# Designing a minibinder for an HxlR family regulator

The target is an HxlR family transcriptional regulator from Actinomycetes.

Target sequence: MSQGNSRVTDQDIHPVACPIREIIDSVAGKWSVQIVLLLVARGPMRFTELERGIEGISRRMLTLTLRNLERDGLVVRTVFPTVPPRVEYTATQMARELRGAFAELADWARRHQEAIMAARAAYDRRYAAEQRTAGRPEQDTGSAESATVPAT

Starting binder: MRRRYFSASDAEIARFLRRYFSEEDLDWAANRYFRIFIPEIRGPSREEKERVLEENADLLLLILAFAR

This is the structural model for those sequences.
Amino acid sequence: MSQGNSRVTDQDIHPVACPIREIIDSVAGKWSVQIVLLLVARGPMRFTELERGIEGISRRMLTLTLRNLERDGLVVRTVFPTVPPRVEYTATQMARELRGAFAELADWARRHQEAIMAARAAYDRRYAAEQRTAGRPEQDTGSAESATVPAT
Amino acid sequence: MRRRYFSASDAEIARFLRRYFSEEDLDWAANRYFRIFIPEIRGPSREEKERVLEENADLLLLILAFAR
């Protein structure tokens, strides 16, 4: 019984299982990637501009995703003291580096598209052939010698 | 200086896009480019969309890769 391992403070409630994996899951989300790409490419944007620029995103999802990106240090939310207040979102230098990682991944996919598609096609042909062989009557194989005798 | 993220020129990327994406996909991506960068143009012409493909192929590739 290892009860001593359960002693934690409130600030230690979040066990770190794999920080790199959690970081990747957070920043590589469908909406996170698009927000980072837009802000790096265009510069400062308001909420309504981001909503218009990201097809299919809800206001709730945009709000949550921007909050997460701000929490990760990828986005800065700036409130200008106008009447009414103007809010702008900007990408940080960390986000500019992340955009570069996404661009490198897209370039890798571009370079290897033909090879990957060919490999998928070969796999699918082999899998389909294996399914036909697995489903064929025993008489269609040269090793089918016990087709009529069930074991008890 | 060319961007270090892509190993290809803008022209090479544009050729790739024309070869491997349908006209519908490229039209969709070009329309998104205008919504993001030039929202005051409500119905961009074919010529305007072709210019985006020629001049901003890397952005269109990123839109197609990550926004669909």
């Amino acid at each position: 019984m290892s009860q001593g391992n359960s002693r934690v403070t409130d600030q230690d409630i979040h066990p770190v299982a794999c920080p790199i994996r959690e970081i990747i899951d957070s920043v590589a989300g469908k909406w996170s990637v698009q927000i980072v790409l837009l802000l790096v490419a265009r510069g400062p944007m308001r909420f309504t501009e981001l909503e218009r620029g990201i097809e299919g995103i809800s206001r709730r999802m945009l709000t949550l995703t921007l909050r997460n990106l701000e929490r990760d240090g990828l986005v800065v939310r700036t409130v200008f003291p106008t009447v009414p207040p103007r809010v702008e979102y900007t990408a940080t230098q960390m986000a500019r580096e992340l955009r570069g990682a996404f661009a490198e991944l897209a370039d890798w996919a571009r370079r290897h598209q033909e090879a990957i598609m060919a490999a998928r096609a070969a796999y699918d042909r082999r899998y389909a052939a294996e399914q036909r062989t697995a489903g064929r009557p025993e008489q269609d194989t040269g090793s089918a010698e016990s087709a009529t005798v069930p074991a008890t | 200086m060319r961007r270090r993220y892509f190993s290809a020129s803008d022209a090479e990327i544009a050729r790739f896009l024309r070869r491997y994406f349908s006209e519908e996909d490229l039209d969709w991506a070009a329309n998104r480019y205008f919504r993001i960068f030039i929202p005051e143009i409500r119905g961009p012409s074919r010529e305007e969309k072709e210019r985006v493909l020629e001049e901003n192929a890397d952005l269109l590739l990123l839109i197609l890769a990550f926004a669909r």

All structures here, like every gain, loss or neutral effect, are computational estimates rather than measurements.

## Trial 1: I36V

Binder I36, in helix 2, rests against target L38 and hydrogen-bonds through its backbone to target R42. Does I36V do anything to binding at all?

Result: Yes, it is predicted to strengthen it. Valine keeps those contacts and adds target G53, suggesting that the shorter side chain fits more snugly. This variant becomes the incumbent, the best design so far and the base for further mutations.

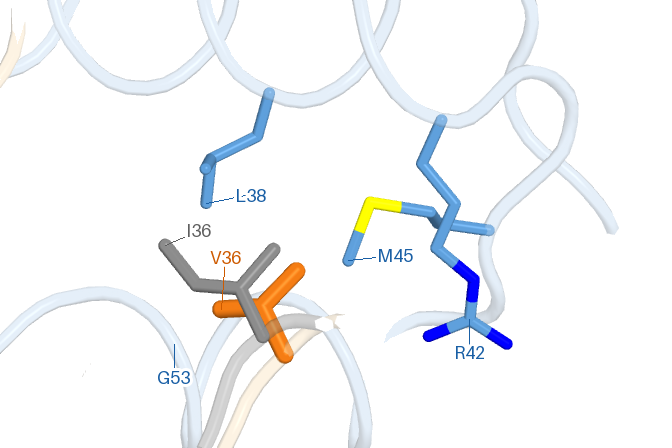
I36V beside target L38, R42, M45 and G53, with the old side chain gray, the new one orange and target residues blue. The close-ups each come from a single predicted structure, whose polar contacts are dashed; the description keeps to bonds found in a majority of the models.

## Trial 2: Y5K

Binder Y5, in the opening loop, lies against target G100, A103 and E104. What effect would you predict for Y5K on complex formation?

Result: Complex formation is predicted to be essentially unaffected, and the incumbent stays. Lysine touches only G100, so the ring's other contacts appear dispensable.

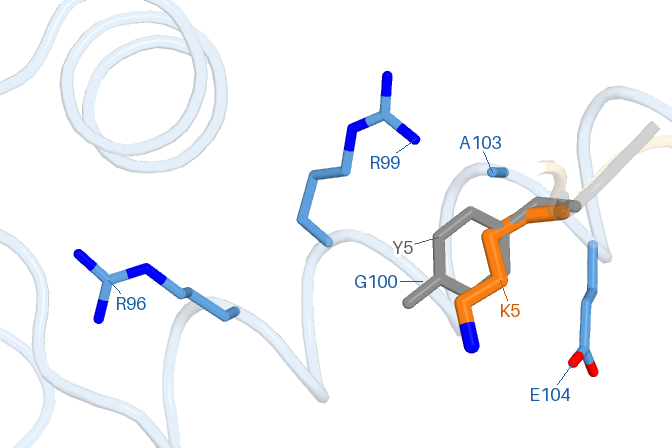
Y5K with target R96, R99, G100, A103 and E104.

## Trial 3: Y20N, R35Q and F66M

Binder Y20 (helix 1) touches target Q113 and hydrogen-bonds to E114, while binder R35 (helix 2) bonds to the target's R52 backbone. Binder F66 (helix 4) nestles against target V33, L37, F102 and L105. Might the Y20N, R35Q, F66M variant be expected to bind more poorly?

Result: Yes, far poorer binding is expected, and no reliable complex emerges. Shortened polar side chains and the loss of a ring from a hydrophobic patch could all contribute.

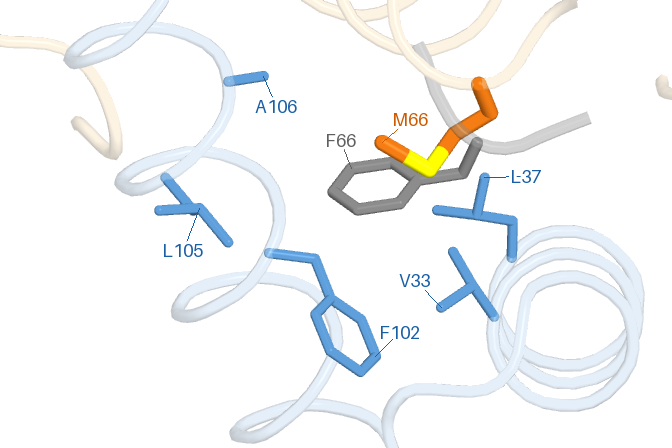
F66M with target V33, L37, F102, L105 and A106.

## Trial 4: F6H, F16Q and R32Q

Binder F6 (opening loop) contacts target A103 and D107, and binder F16 (helix 1) contacts target R110 and Q113. Binder R32 (helix 2) hydrogen-bonds to target Q34 and the G53 backbone. Do F6H, F16Q and R32Q change binding at all?

Result: Yes, they are predicted to weaken it greatly, leaving the binder's placement uncertain. Making both phenylalanines polar may sacrifice packing, though R32Q could share the blame.

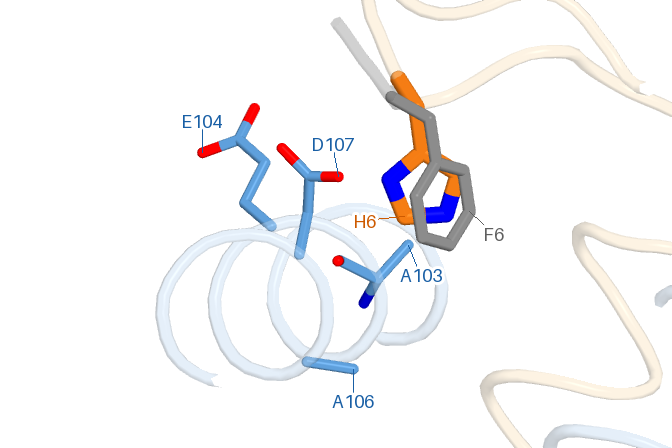
F6H with target A103, E104, A106 and D107.

## Trial 5: F16I

The ring of binder F16 spans target R110 and Q113. What do you predict F16I does to complex formation?

Result: Complex formation is predicted to be disfavoured. Isoleucine retains R110 but loses Q113. Hydrophobicity alone seems insufficient, and a flat ring probably covers these long side chains better.

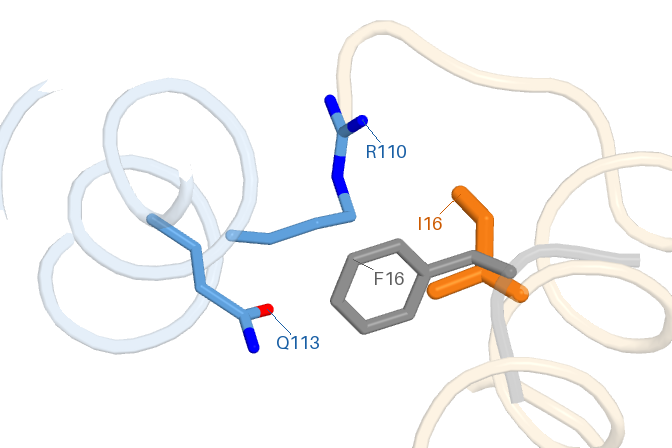
F16I with target R110 and Q113.

## Trial 6: F16Y, L59E and L61F

Binder F16 leans on target R110 and Q113. In helix 4, binder L59 touches target A41, and binder L61 only grazes target R110. Might F16Y, L59E and L61F together be expected to impair binding?

Result: No, the variant should bind better, and it becomes the incumbent. Y16 keeps the ring's contacts and hydrogen-bonds to Q113, E59 forms a salt bridge with target R99, and F61 covers target A106 and R110. Binder I13 also reaches R110, and binder F66 reaches A106. Any of these additions could help.

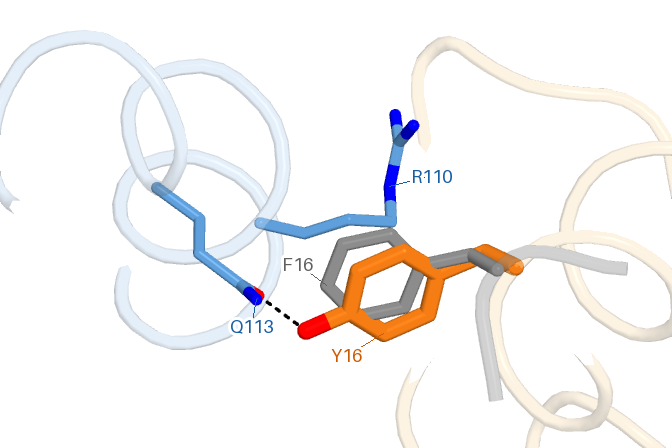
F16Y with target R110 and Q113.

## Trial 7: F61V

Binder F61 now sits against target A106 and R110. Does F61V make any difference to binding?

Result: Yes, it is predicted to weaken it. Valine scarcely reaches A106, and both it and binder I13 are out of contact with R110. This lone mutation suggests that the ring's bulk supports packing around the arginine.

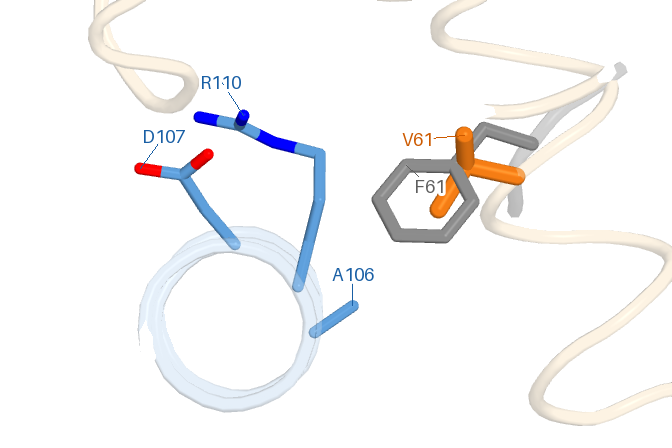
F61V with target A106, D107 and R110.

## Trial 8: R19H, R32Q and A65L

Binder R19 (helix 1) has no persistent target contact, binder R32 bonds to target Q34 and G53, and binder A65 (helix 4) brushes target A106. How would you predict R19H, R32Q and A65L affect complex formation?

Result: Complex formation is predicted to be disfavoured. H19 finds no lasting partner, and Q32 keeps G53 but drops Q34. Binder L65 and F6 gain packing on A106, apparently too little to offset that loss and others at binder I13, Y20 and R35.

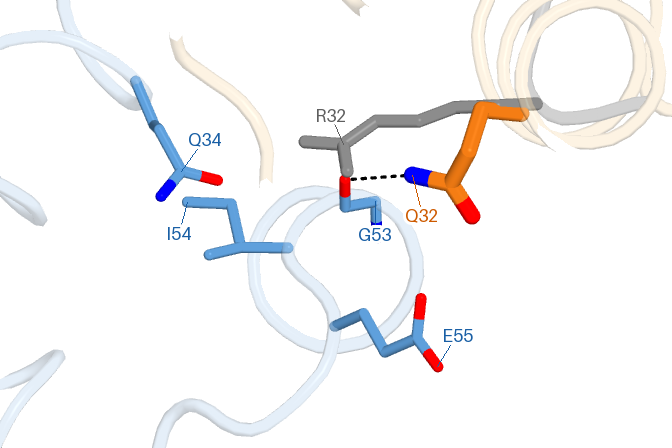
R32Q with target Q34, G53, I54 and E55.

## Trial 9: I13T, Y20Q and E59Q

Binder I13 (helix 1) touches target R110, binder Y20 engages target Q113 and E114, and binder E59 pairs with target R99. Might the I13T, Y20Q, E59Q variant be expected to bind less well?

Result: Yes, much poorer binding is expected. T13 loses its contact, Q20 hydrogen-bonds to Q113 instead of E114, and uncharged Q59 cannot make the salt bridge. Binder R35 also loses its bond to target R52. The damage may be cumulative.

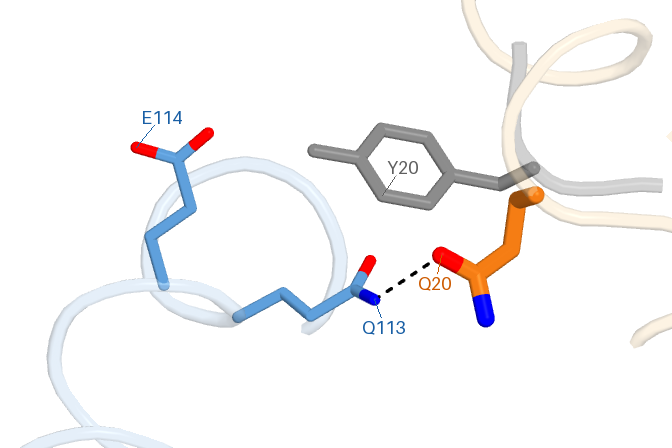
Y20Q with target Q113 and E114.

## Trial 10: A8S and Y16F

Binder A8, in the opening loop, skims target R110, while binder Y16 packs there and hydrogen-bonds to target Q113. Do A8S and Y16F do anything to binding?

Result: Yes, they are predicted to weaken it. S8 gains a hydrogen bond to R110, and F16 keeps its packing but cannot bond to Q113. This suggests that the tyrosine hydroxyl matters, although A8S is not tested alone.

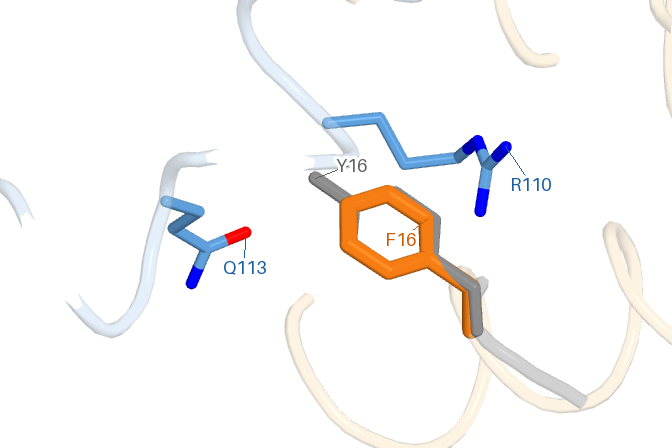
Y16F with target R110 and Q113.

## Trial 11: R19S, R35Y and L62E

Binder R19 lacks a stable partner, binder R35 holds the target's R52 backbone, and binder L62 (helix 4) contacts target L37 and A103. What is your prediction for complex formation with R19S, R35Y and L62E?

Result: Complex formation is predicted to be strongly disfavoured, with no dependable binding arrangement. Placing a charge against nonpolar L37 and A103 is a plausible cause, as is removing the arginine at 35.

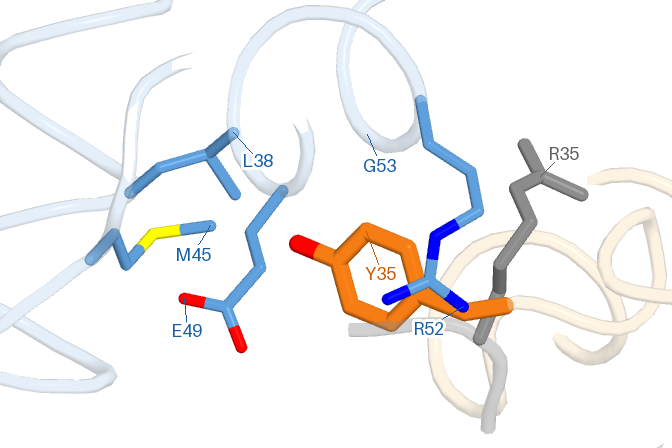
R35Y, laid onto the earlier design's pose, with target L38, M45, E49, R52 and G53.

## Trial 12: A8Q and R68W

Binder A8 lightly touches target R110, and the binder's terminal R68 makes no lasting contact. Might A8Q with R68W be expected to bind more poorly?

Result: Yes, far poorer binding is expected. Q8 hydrogen-bonds to target D107, and W68 settles against target Q34 and L37. Binder R32 switches from Q34 to target E55, and binder I13 leaves R110. These exchanges do not readily explain so large a drop.

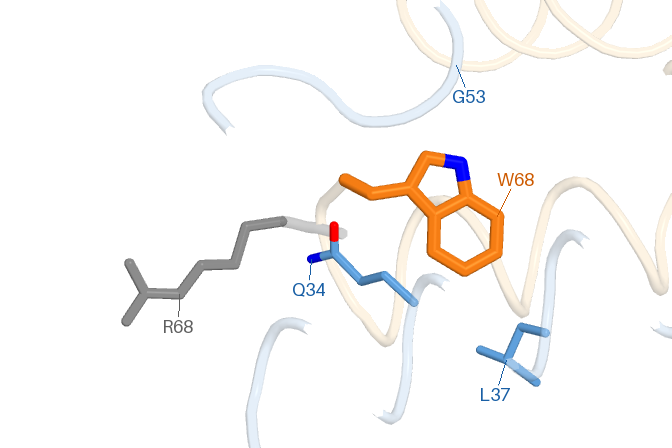
R68W with target Q34, L37 and G53, the old binder laid onto the new pose.

## Trial 13: F61L and A67L

Binder F61 covers target A106 and R110, and binder A67, in the closing loop, touches target Q34. Do F61L and A67L alter binding at all?

Result: Yes, they are predicted to weaken it. L67 adds target L38, but L61 only grazes R110, and binder I13 loses it. Binder R32 again trades Q34 for target E55. As with F61V, removing the ring probably costs packing.

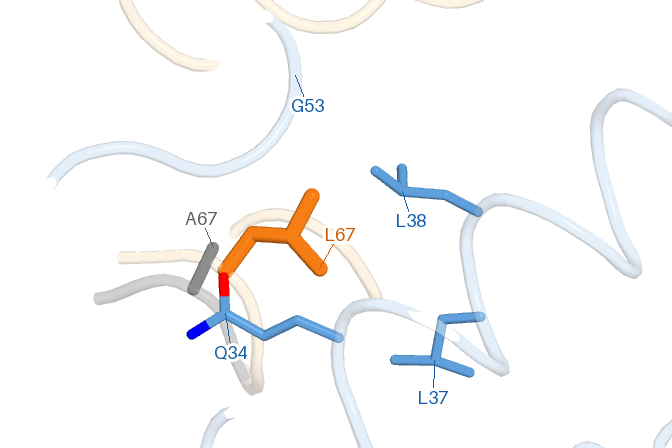
A67L with target Q34, L37, L38 and G53.

## Trial 14: A8D, E59T and A67Y

Binder A8 borders target R110, binder E59 pairs with target R99, and binder A67 meets target Q34. What would you predict for complex formation with A8D, E59T and A67Y?

Result: Complex formation is predicted to be strongly disfavoured. D8 forms a salt bridge with R110, while T59 loses contact with the target. Y67 spreads over target Q34, L37 and L38, and binder R32 again moves to target E55. Losing the R99 pairing and crowding Q34 may outweigh the additions.

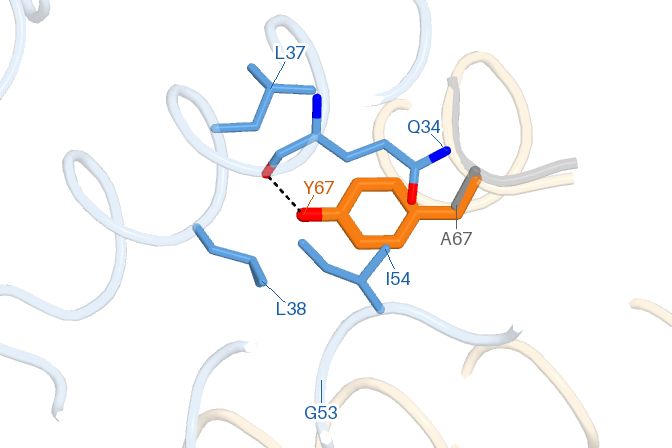
A67Y with target Q34, L37, L38, G53 and I54.

## Trial 15: S7K, R35Q and A67Y

Binder S7, in the opening loop, hydrogen-bonds to target D107 and R110. Binder R35 grips target R52, and binder A67 touches target Q34. Might S7K, R35Q and A67Y be expected to reduce binding?

Result: Yes, poorer binding is expected. K7 loses the serine's bonds, perhaps being too long and too positive beside R110. Q35 keeps the bond to R52 but not the packing. Y67 adds target L37 and L38, while binder R32 again releases Q34.

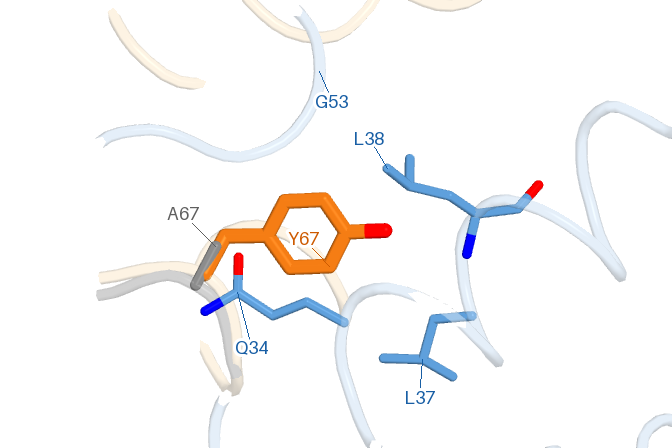
A67Y with target Q34, L37, L38 and G53.

## Trial 16: Y5E and A67G

Binder Y5 rests on target G100 and A103, and binder A67 on target Q34. Do Y5E and A67G have any effect on binding?

Result: Yes, they are predicted to strengthen it, making this variant the incumbent. E5 keeps A103 and forms a salt bridge with target R99, which the lysine tried earlier could not. G67 only brushes Q34. The charge pair is a plausible benefit, but glycine may contribute too.

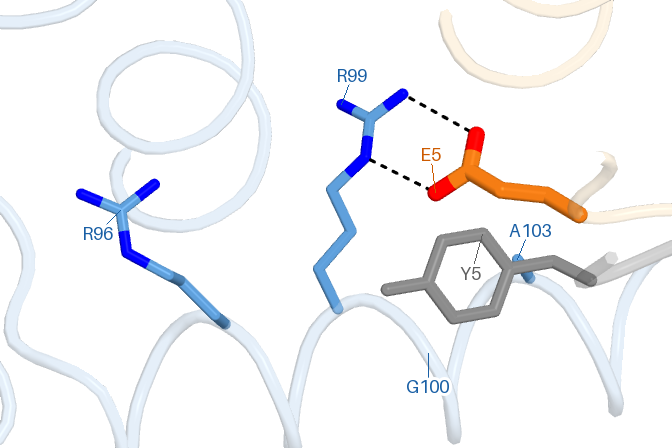
Y5E with target R96, R99, G100 and A103.

## Trial 17: R35F and V36I

Binder R35 hydrogen-bonds to target R52, and binder V36 engages target L38, R42 and G53. How do you predict R35F and V36I affect complex formation?

Result: Complex formation is predicted to be disfavoured. F35 lies against R52 and G53 without the hydrogen bonds, and I36 gives up G53. Restoring isoleucine probably undoes the first trial's gain, and the lost bonds may add to the cost.

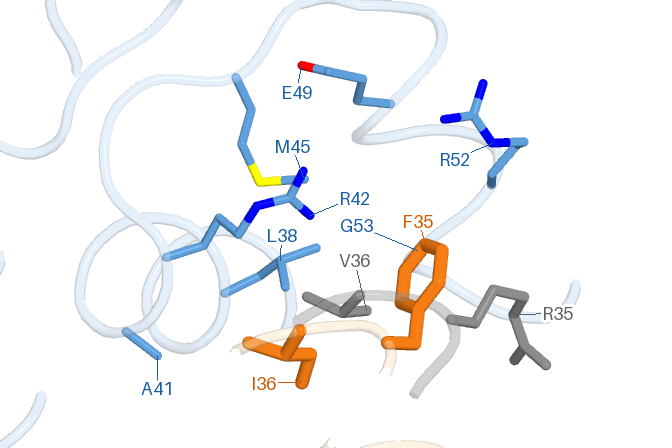
V36I and R35F with target L38, A41, R42, M45, E49, R52 and G53.

## Trial 18: Y20M and L62V

Binder Y20 touches target Q113 and hydrogen-bonds to E114, while binder L62 spans target L37 and A103. Might Y20M with L62V be expected to bind more poorly?

Result: Yes, poorer binding is expected. M20 keeps Q113 but loses the hydrogen bond, and V62 exchanges A103 for target R99. Binder R2 also approaches R99, so repulsion between like charges may play a part.

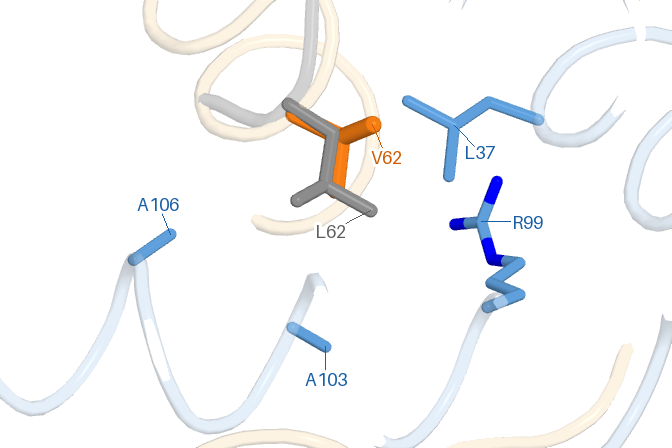
L62V with target L37, R99, A103 and A106.

## Trial 19: F37L, E59Y and F66N

Binder F37 (helix 2) contacts target A41 and R42, and binder E59 pairs with target R99. Binder F66 fills the patch of target V33, L37, F102 and A106. Do F37L, E59Y and F66N do anything to binding?

Result: Yes, they are predicted to weaken it greatly, and no trustworthy complex appears. The variant removes a charge and strips rings from packing sites, so the likely causes cannot be separated.

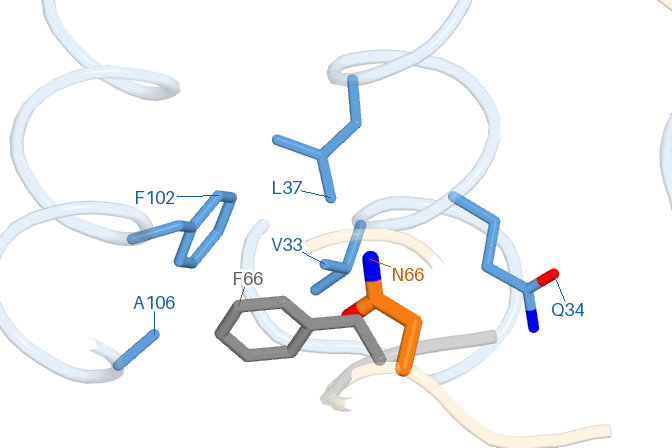
F66N, laid onto the earlier design's pose, with target V33, Q34, L37, F102 and A106.

## What this target wants from a binder

The best design comes from trial 16 and carries Y5E, F16Y, I36V, L59E, L61F and A67G. It is predicted to bind far better than the start, with a confidently modelled interface.

Final binder: MRRREFSASDAEIARYLRRYFSEEDLDWAANRYFRVFIPEIRGPSREEKERVLEENADELFLILAFGR

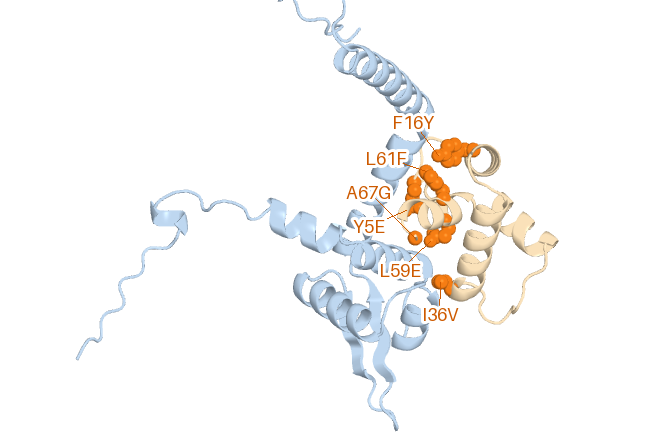
The final complex, with the target pale blue, the binder pale orange and side chains that differ from the start as orange spheres.

The predictions favour aromatic rings around target R110: phenylalanine at binder position 61 and tyrosine at 16, which also bonds to target Q113. Valine suits binder position 36, beside target L38 and G53. Mutations made alone support valine at 36 and rings at 16 and 61, while the remaining preferences rest on combinations.

Those combinations favour glutamates at binder positions 5 and 59, facing target R99, and hydrophobic side chains at 6, 13, 37, 62 and 66, with L62 and F66 covering the patch around target L37. They also favour keeping the binder's hydrogen bonds, from S7 to target D107 and R110, Y20 to target E114, R32 to target Q34 and G53, and R35 to target R52.

The predictions argue against polar replacements at the hydrophobic sites, removal of the charge at binder position 59, and bulky side chains at 67 or 68. Several variants gain contacts yet are predicted to bind worse, so weigh each new contact against those it displaces.